The target is a phytoene/squalene synthetase from Bacteroidota.

Target sequence: MRALFDKVSYRSSVIVTKSYSTSFSLGIMLLDKTLRQHVYAIYGFVRFADEIVDTFHEHDKAHLLNDFKNQTHDAISRGISLNPILNSFQKTVNEFQIDRDLIDTFLKSMEMDLNPIEAYSREEYEEYILGSAEVVGLMCLKVFCYGDQEQYEALSHEAMKLGSAFQKINFLRDLNADYYDLGRVYFPNIDMKTFDDSVKAEIEADIEKDFKLGYEGILKLPKKARFGVYIAYVYYYSLFQKIRALPADAILEQRVRIANRNKYGLLLSSYFKHSFNLL

Starting minibinder: GEKEYKRKRKEILIILYRFKKLFMELSDKHGVPDELFIQFFEVGSAYYHGESFEKIYRLFKKLVNKVAKEYDDPLIDDMKELLKEFEKIVQ

Predicted starting complex, target first:
């Protein structure tokens, strides 16, 4: 029964998403039902690749990533995978005609993480942002536009910039852990000794430009996707404001967190404000 | 009819909002795990997407029961009263 296997594959992608990201899970739950499974499939694929490069240090990560890449291409070509995460992903890729180039670009950014550099050039930084975040935004946009190629092309730049903003915020949030645990500094031409308030302000100005463009894109999204994406935006914008209020020294010393009560209070308040306005 | 449906939807949203206030107060006192917030958002998602009142009620009941099992606090009594109010709407 192929339908049962596909259903199990979908549930597996949901489990992965909820286990690794509560914030994304909340946004996805507010997407229209027809979109959710596809976004879970994309996220599950991305999460598995991230785990290879970020977590499985006691294994041959290059071999695992190469196997994962080959299995991904095979799944798309054959229209099936025995790996439930890749089976859900291939179904979404094939149904929405997600460009193979987006997938290859993402996987290339994962290969960059296998050989981390403490100081990326501007070009390497932009390449990493493109692969690790912007193309994932485009994969999701393909789903949101649901086959409308004209709408997809019209919103592509804004979707990329929203993804870029989220990723750059993650880099600031995780600066300490990325350096001390993983040996990585993603921001170009800096290290932990040169990161100061001036450098932080330049990064924040760049992030603010990306947020502005990303927000303009949210306003134009199909209604089926708009509120779910807006909820993710509210979370990341709040995190960004908290980061801006901190000195560079605080960023260097530990991961920036929003307390759960503040994070979920904000998201719940946004939910109810929106829901009451719809009455 | 449609007037009754809309009235009930408004009543349900008010119940969920009152629960949100109690739930956030519980979280401030004791801290709650992410899983409980996810469950609350599952109820919210079902409401937002126009799921049946019975389905929203079942999800809400599951959440209230889980919170009542995990915490010993007077707020739990107030949450159970909200569940009873919701039950009247779906009957």
């Amino acid at each position: 029964m192929r339908a049962l296997f596909d259903k199990v594959s979908y549930r597996s992608s949901v489990i992965v998403t909820k286990s690794y990201s509560t914030s994304f899970s909340l946004g996805i739950m507010l997407l229209d039902k027809t979109l959710r499974q596809h976004v879970y499939a994309i996220y599950g694929f991305v999460r598995f690749a991230d785990e290879i490069v970020d977590t499985f240090h006691e294994h041959d990560k290059a071999h695992l990533l190469n196997d994962f890449k080959n299995q991904t291409h095979d799944a798309i070509s054959r229209g099936i995978s025995l790996n439930p995460i890749l089976n859900s992903f291939q179904k979404t890729v094939n149904e929405f005609q997600i460009d193979r180039d987006l997938i290859d670009t993402f996987l290339k950014s994962m290969e960059m993480d296998l050989n981390p550099i403490e100081a990326y050039s501007r070009e390497e930084y932009e390449e990493y942002i493109l692969g690790s975040a912007e193309v994932v935004g485009l994969m999701c946009l393909k789903v949101f536009c649901y086959g409308d190629q004209e709408q997809y092309e019209a919103l592509s730049h804004e979707a990329m910039k929203l993804g870029s903003a989220f990723q750059k915020i993650n880099f600031l949030r995780d600066l300490n852990a990325d350096y001390y645990d993983l040996g990585r500094v993603y921001f170009p031409n800096i290290d932990m000794k040169t990161f100061d308030d001036s450098v932080k302000a330049e990064i924040e100005a760049d992030i603010e430009k990306d947020f502005k463009l990303g927000y303009e894109g949210i306003l134009k999204l199909p209604k089926k996707a708009r509120f779910g994406v807006y909820i993710a935006y509210v979370y990341y914008y709040s995190l960004f404001q908290k980061i801006r209020a901190l000195p560079a020294d605080a960023i260097l010393e530990q991961r920036v967190r929003i307390a759960n009560r503040n994070k979920y209070g904000l998201l719940l308040s946004s939910y109810f404000k929106h829901s009451f306005n719809l009455l | 009819g449609e007037k009754e449906y809309k009235r009930k939807r408004k009543e349900i949203l008010i119940i969920l909002y009152r629960f949100k206030k109690l739930f956030m107060e519980l979280s401030d006192k004791h801290g709650v795990p992410d899983e409980l917030f996810i469950q609350f958002f599952e109820v919210g998602s079902a409401y937002y997407h126009g799921e049946s009142f019975e389905k929203i009620y079942r999800l809400f009941k599951k959440l209230v029961n889980k919170v009542a099992k995990e915490y010993d606090d007077p707020l739990i009594d107030d949450m159970k009263e909200l569940l009873k109010e919701f039950e009247k709407i779906v009957q």

Every structure here is computed, and every verdict on whether binding rises, falls or holds is a prediction rather than a measurement.

Problem: Would swapping the starting design, our first reference, for the Y47W/H49W variant improve predicted binding?

Solution: Yes, an improvement, and it becomes the reference. Both positions lie on the binder's second helix. Tyr47 only grazes the target's Tyr271 and Leu279, whereas Trp47 rests against Ser275 and Leu279. Trp49 keeps the histidine's hydrogen bonds to the backbone of target Leu30 and Leu31, gives up the one to Arg36, and reaches Asp32 and Lys224. Binder Tyr48 also gains a hydrogen bond to target His274. The larger rings plausibly bury more surface, though neither can be credited alone.

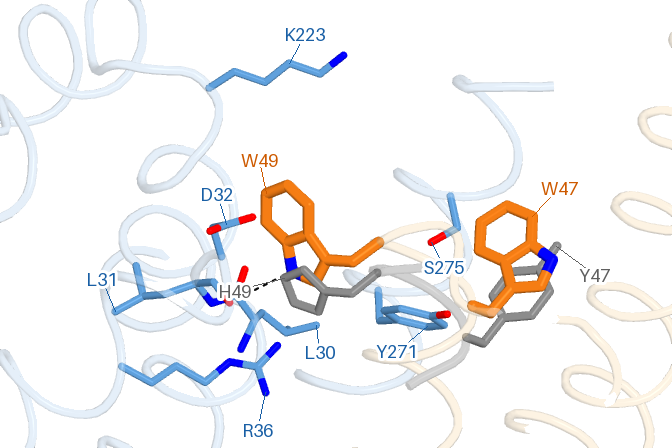
H49W and Y47W, with old side chains gray, new ones orange, and target residues including Leu30, Leu31 and Ser275 blue. In every panel, a dashed line is a polar contact in that particular model; only those that persist from model to model count as bonds in the text.

Problem: How is predicted binding affected by F40M with F41V?

Solution: Negatively. On the second helix, Met40 preserves the phenylalanine's contacts with target Leu268 and Phe272. Phe41, however, spans the target's Leu26, Leu30, Leu267 and Leu268, while Val41 reaches only Leu26 and Met29. Valine is probably too short for this hydrophobic patch. Hydrogen bonds to target Ser269 and Asn260 also disappear.

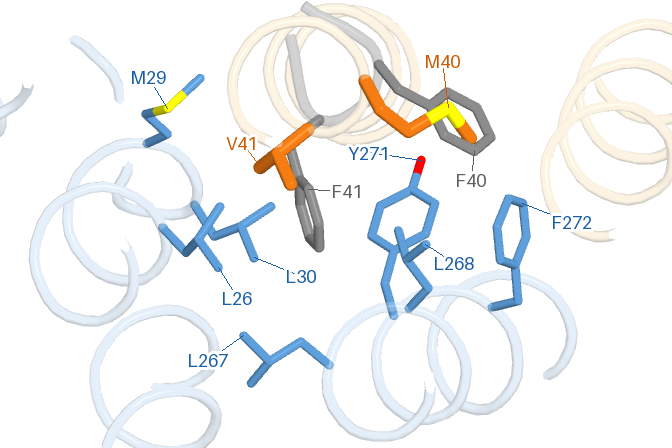
F41V and F40M beside target Leu26, Leu30, Leu267, Leu268 and Phe272.

Problem: Evaluate E42Q with E51L: is the predicted binder better, worse or equivalent?

Solution: Much worse. The variant has no reliably modelled position on the target, so its contacts cannot explain the result. In the reference, second-helix Glu42 touches target Met29, and Glu51, in a loop, brushes Lys33. Each replacement removes a negative charge near a target lysine, which may matter: in the starting design, Glu42 forms a salt bridge with Lys18.

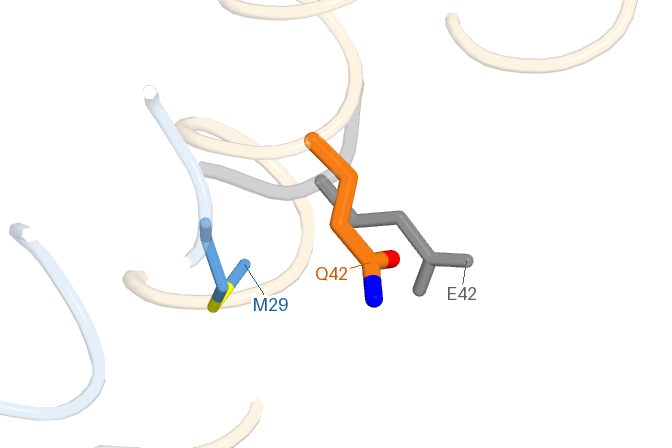
E42Q beside target Met29.

Problem: Is W47H with W49D neutral as far as predicted binding goes?

Solution: No, it's strongly detrimental. His47 loses the target's Ser275 and Leu279 and only skims Tyr271. Asp49 touches target Lys33 and forms a salt bridge with Arg36, but abandons the backbone hydrogen bonds and packing at Leu30 and Leu31. An exposed charge pair seems a poor substitute for what the two rings provide.

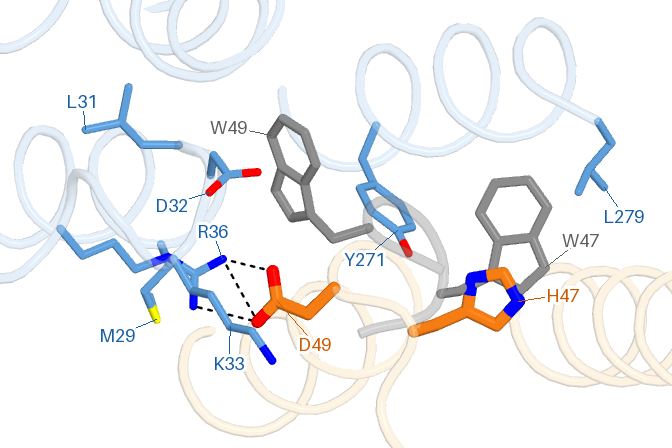
W49D and W47H near target Leu31, Lys33, Arg36, Tyr271 and Leu279.

Problem: Would trading the reference for the S27L/G44L variant improve predicted binding?

Solution: Yes, an improvement, and both replacements join the reference. Ser27, on the first helix, has no lasting target contact, but Leu27 lies against Arg261. On the second helix, Leu44 keeps the glycine's backbone hydrogen bond to target Tyr271 and adds a side chain that meets Tyr271 and Phe272. Filling unused space with nonpolar carbon likely outweighs the hydrogen bonds lost to target Ser269 and Asn260, though the two leucines' shares are unknown.

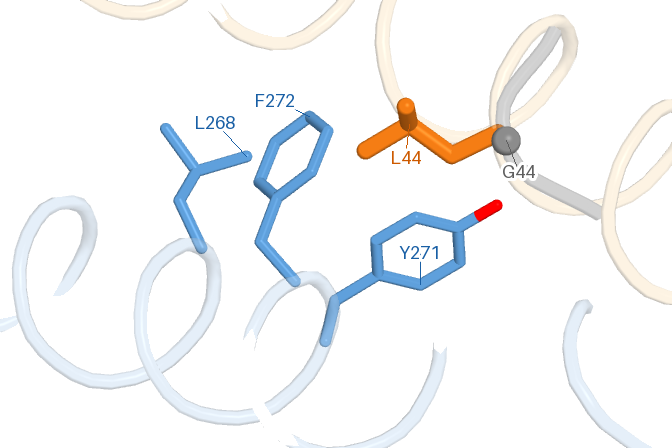
G44L beside target Leu268, Tyr271 and Phe272.

Problem: What do K20S and E70Q do to predicted binding?

Solution: Very little, so the reference stays. Lys20, on the first helix, touches target Leu268 and Phe272, and the shorter serine keeps only Phe272. Position 70, on the third helix, makes no steady target contact either way. The lysine's length and charge appear dispensable.

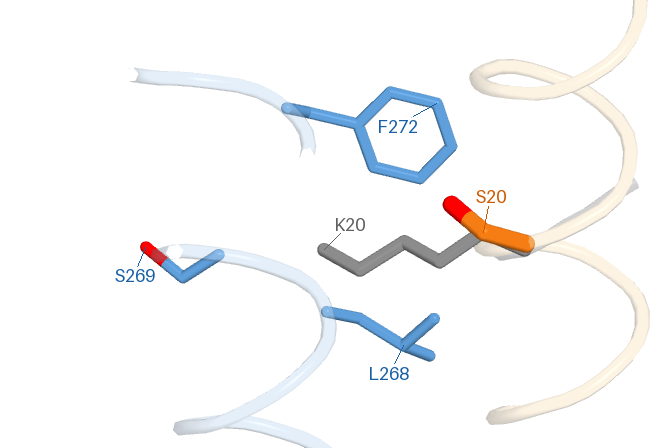
K20S beside target Leu268, Ser269 and Phe272.

Problem: Does I38E with F86M make a better, worse or equivalent binder in the predictions?

Solution: Equivalent. Second-helix Ile38 sits against target Lys18, Thr22 and Met29, which Glu38 only brushes. Binder Asp34 exchanges a hydrogen bond to target Thr22 for one to Asn260. Position 86, on the fourth helix, has no consistent target contact before or after. The isoleucine's packing apparently contributes little.

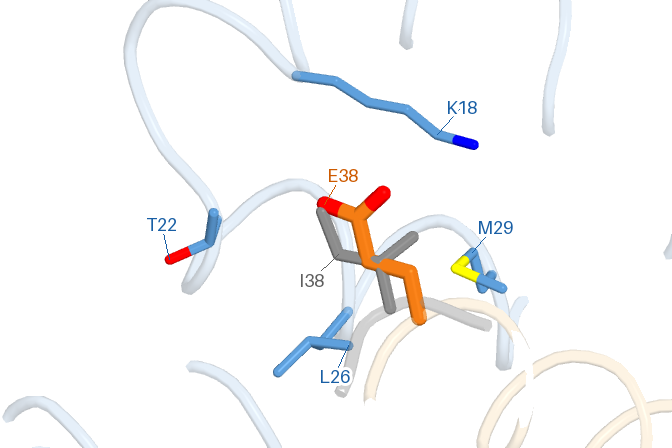
I38E beside target Lys18, Thr22 and Met29.

Problem: Is F37Y with I38E predicted to be a neutral change?

Solution: Yes, neutral. On the second helix, Tyr37 lies against target Tyr264 and Leu268 just as phenylalanine does, so the ring's role survives the added hydroxyl. Glu38 keeps only target Lys18, again suggesting that close contact with Thr22 and Met29 is optional at this position.

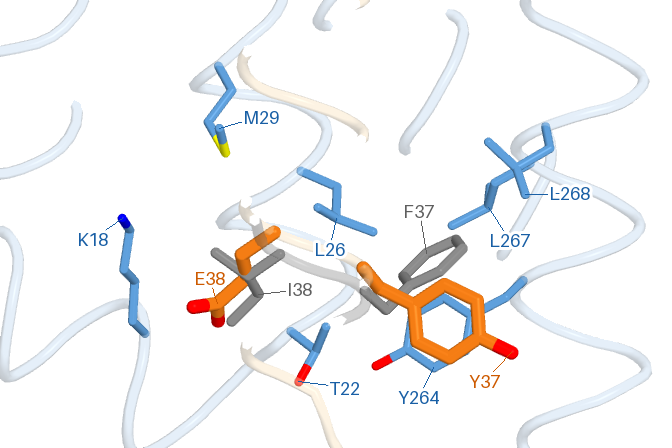
I38E and F37Y near target Lys18, Thr22, Tyr264 and Leu268.

Problem: Would adopting the L27Q/L44D variant improve our predicted hit against the target?

Solution: No, a major setback. No trustworthy arrangement of the complex emerges, leaving only the old contacts to reason from. Gln27 puts a polar group where leucine meets target Arg261, and Asp44 puts a charge where leucine meets the rings of Tyr271 and Phe272. Burying a carboxylate against aromatics is usually costly, making Asp44 the likelier, though unproven, cause.

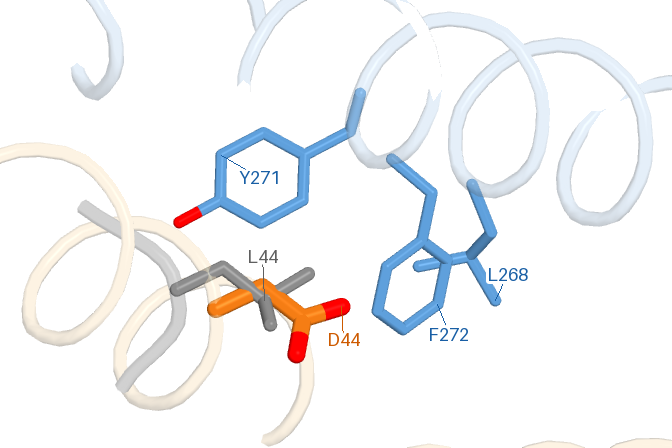
L44D beside target Leu268, Tyr271 and Phe272.

Problem: How does predicted binding respond to K20Y with F40L?

Solution: It doesn't, really. Tyr20 covers target Leu268 and Phe272, as the lysine does. Leu40 keeps Leu268 but loses Phe272, and binder Met24 slips away from target Gly265 and Leu268. Several other binder side chains surround Phe272, which may be why a smaller hydrophobic residue suffices at position 40.

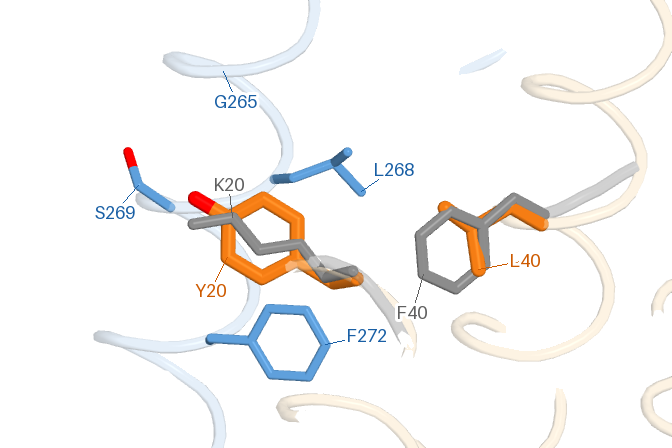
K20Y and F40L beside target Gly265, Leu268 and Phe272.

Problem: Evaluate the predicted effect of Y48H with W49R: better binder, worse binder or equivalent?

Solution: A far worse binder. Second-helix Tyr48 contacts target Phe227, Tyr271 and Leu278 and hydrogen-bonds to His274. His48 picks up Leu30 but loses His274 and Leu278. Arg49 trades the backbone hydrogen bonds at target Leu30 and Leu31 for one at Met29, and brings its positive charge close to Arg36. Binder Ser45 also loses its hydrogen bond to that arginine. Repulsion and reduced aromatic coverage probably both contribute.

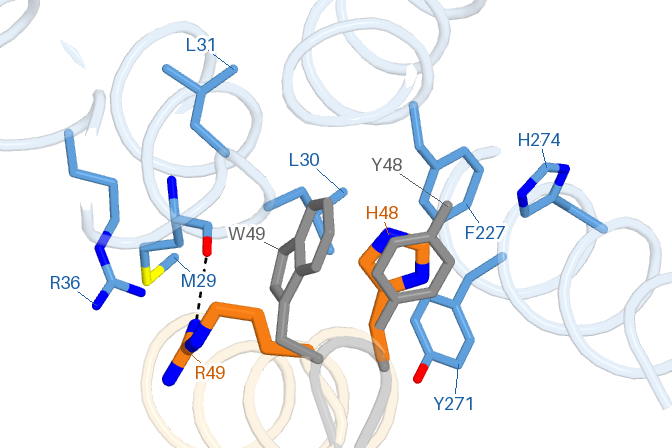
W49R and Y48H near target Met29, Arg36, Phe227, Tyr271 and His274.

Problem: Is the D34Q/W49K pair neutral for predicted binding?

Solution: No, it's heavily detrimental. Early in the second helix, Gln34 retains the aspartate's hydrogen bond to target Thr22 but not the one to Tyr264. Lys49 makes only glancing contact with target Met29, Leu31, Asp32 and Arg36, with no backbone hydrogen bonds. Variants carrying Asp, Arg or Lys here all lose the hold on Leu30 and Leu31 and all fare badly, which implicates position 49, although each has a second replacement.

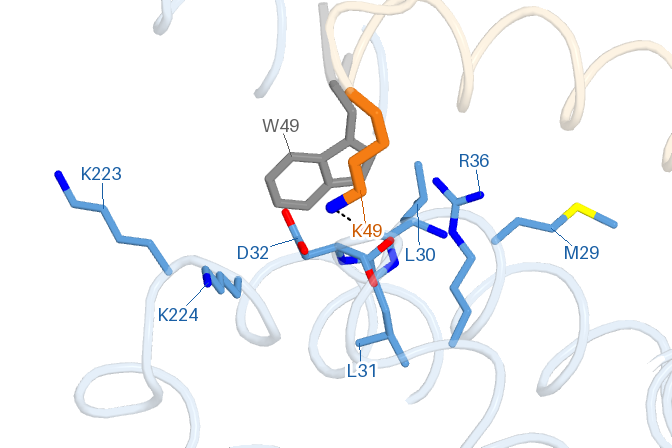
W49K near target Leu30, Leu31, Asp32 and Arg36.

Problem: Would the L16Y/F41L variant improve on the reference's predicted binding?

Solution: No, a large setback. First-helix Tyr16 touches target Phe272, as leucine does. Leu41 keeps the target's Leu26 and Met29 but loses Leu30, Leu267 and Leu268, ending up with the same partners as Val41. Hydrophobicity alone seems insufficient: bridging these two stretches of the target probably takes the phenyl ring's reach. A cost from Tyr16 cannot be excluded.

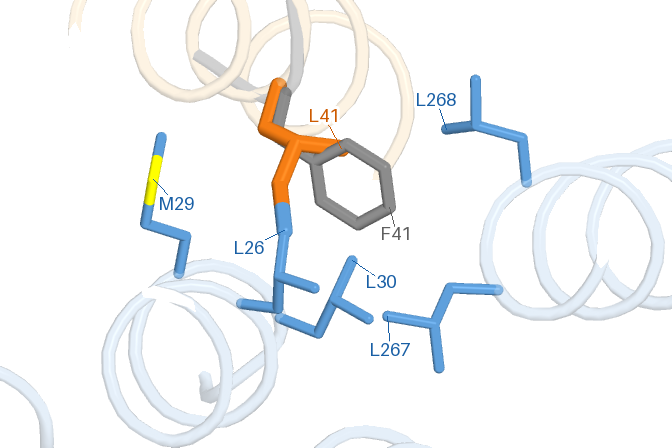
F41L beside target Leu26, Met29, Leu30, Leu267 and Leu268.

Problem: How is computed binding affected by K20M with L27M?

Solution: It isn't, really. Met20 reproduces the lysine's contacts with target Leu268 and Phe272. Met27 keeps target Arg261 and extends to Asn260 and Tyr264, while binder Met24 loses Gly265. Methionine looks like a fair stand-in for leucine, but its extra reach brings no predicted gain.

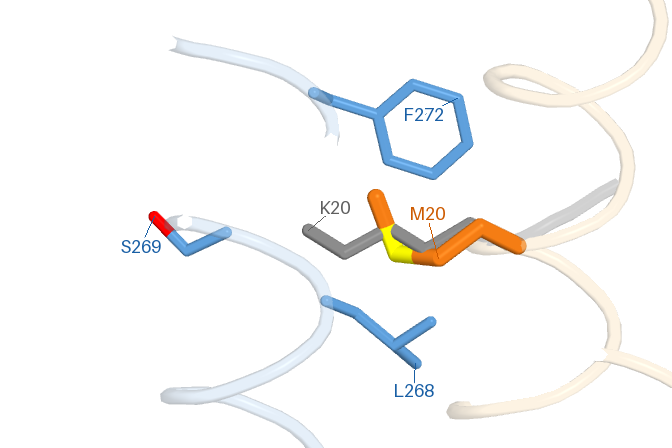
K20M beside target Leu268, Ser269 and Phe272.

Problem: Judge K20A with W49H: is it expected to bind better, worse or equivalently?

Solution: Equivalently. Ala20, like serine, retains only target Phe272. His49 covers less surface than tryptophan, but keeps the backbone hydrogen bonds to target Leu30 and Leu31 and regains the bond to Arg36. A ring that donates hydrogen bonds thus seems to matter more than sheer size. This also hints, without proving it, that Trp47 supplies much of the first variant's gain.

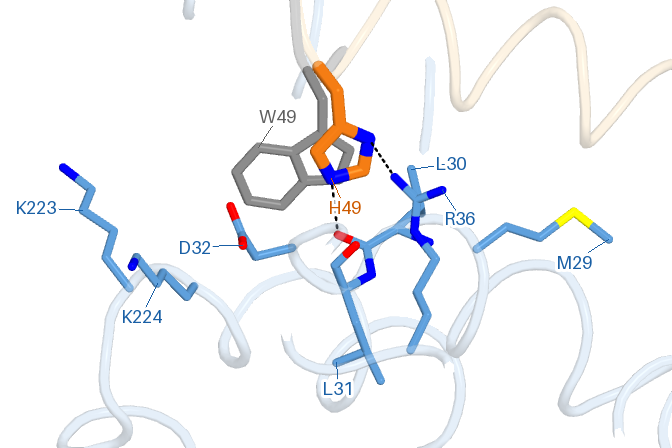
W49H near target Leu30, Leu31, Asp32 and Arg36.

Problem: Is K20I with L27E a neutral change in the predictions?

Solution: No, it's detrimental. Ile20 still touches target Leu268 and Phe272. Glu27 only grazes target Asn260 and Arg261, forming no salt bridge despite the opposite charge nearby. Binder Met24 and Phe37 both lose contact with target Leu268. Given the tolerance of position 20, glutamate is the likelier cause, although the branched isoleucine may also disturb local packing.

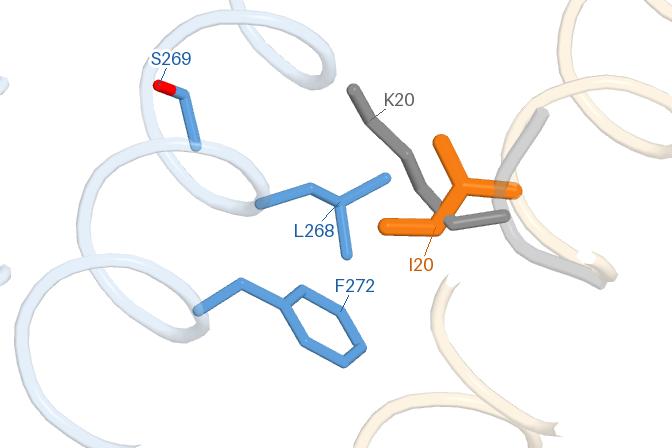
K20I beside target Leu268, Ser269 and Phe272.

The best design overall carries S27L, G44L, Y47W and H49W. It is predicted to bind better than the starting design, with a confidently modelled interface.

Final sequence: GEKEYKRKRKEILIILYRFKKLFMELLDKHGVPDELFIQFFEVLSAWYWGESFEKIYRLFKKLVNKVAKEYDDPLIDDMKELLKEFEKIVQ

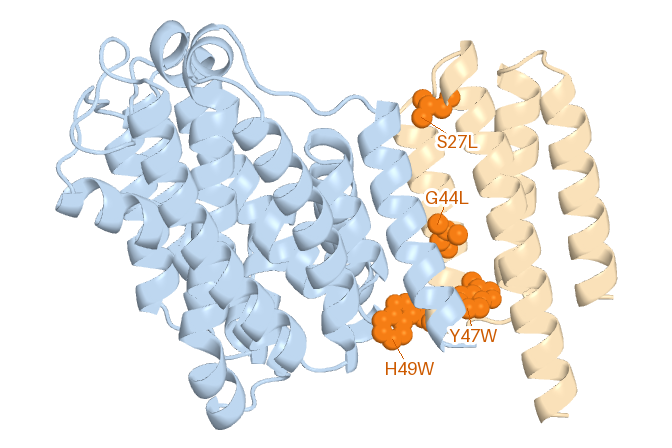
The final complex, with the target pale blue, the binder pale orange, and side chains that differ from the start shown as orange spheres.

The predictions favor a binder whose first two helices cover the target's hydrophobic surface around Leu26, Leu30, Leu268, Tyr271, Phe272 and Leu279. On the second helix, they favor Phe41 as a bridge, Leu44 against the target's aromatic rings, Trp47 by Leu279, Tyr48 by His274, and Trp or His at 49 to bond with the backbone of Leu30 and Leu31. On the first helix, Leu or Met suits position 27, while the untested Leu13 and Tyr17 cover target Phe272 and Phe276, and Asp28 pairs with Arg261.

Binder position 20 accepts varied side chains, 37 takes Tyr, 38 takes Glu, and 40 takes Leu. The predictions argue against smaller aliphatic residues at 41, Asp at 44, Glu or Gln at 27, His at 47 or 48, Asp, Lys or Arg at 49, and removing the charges at 42 and 51 together. Since every variant pairs two replacements, these preferences for individual positions remain inferences.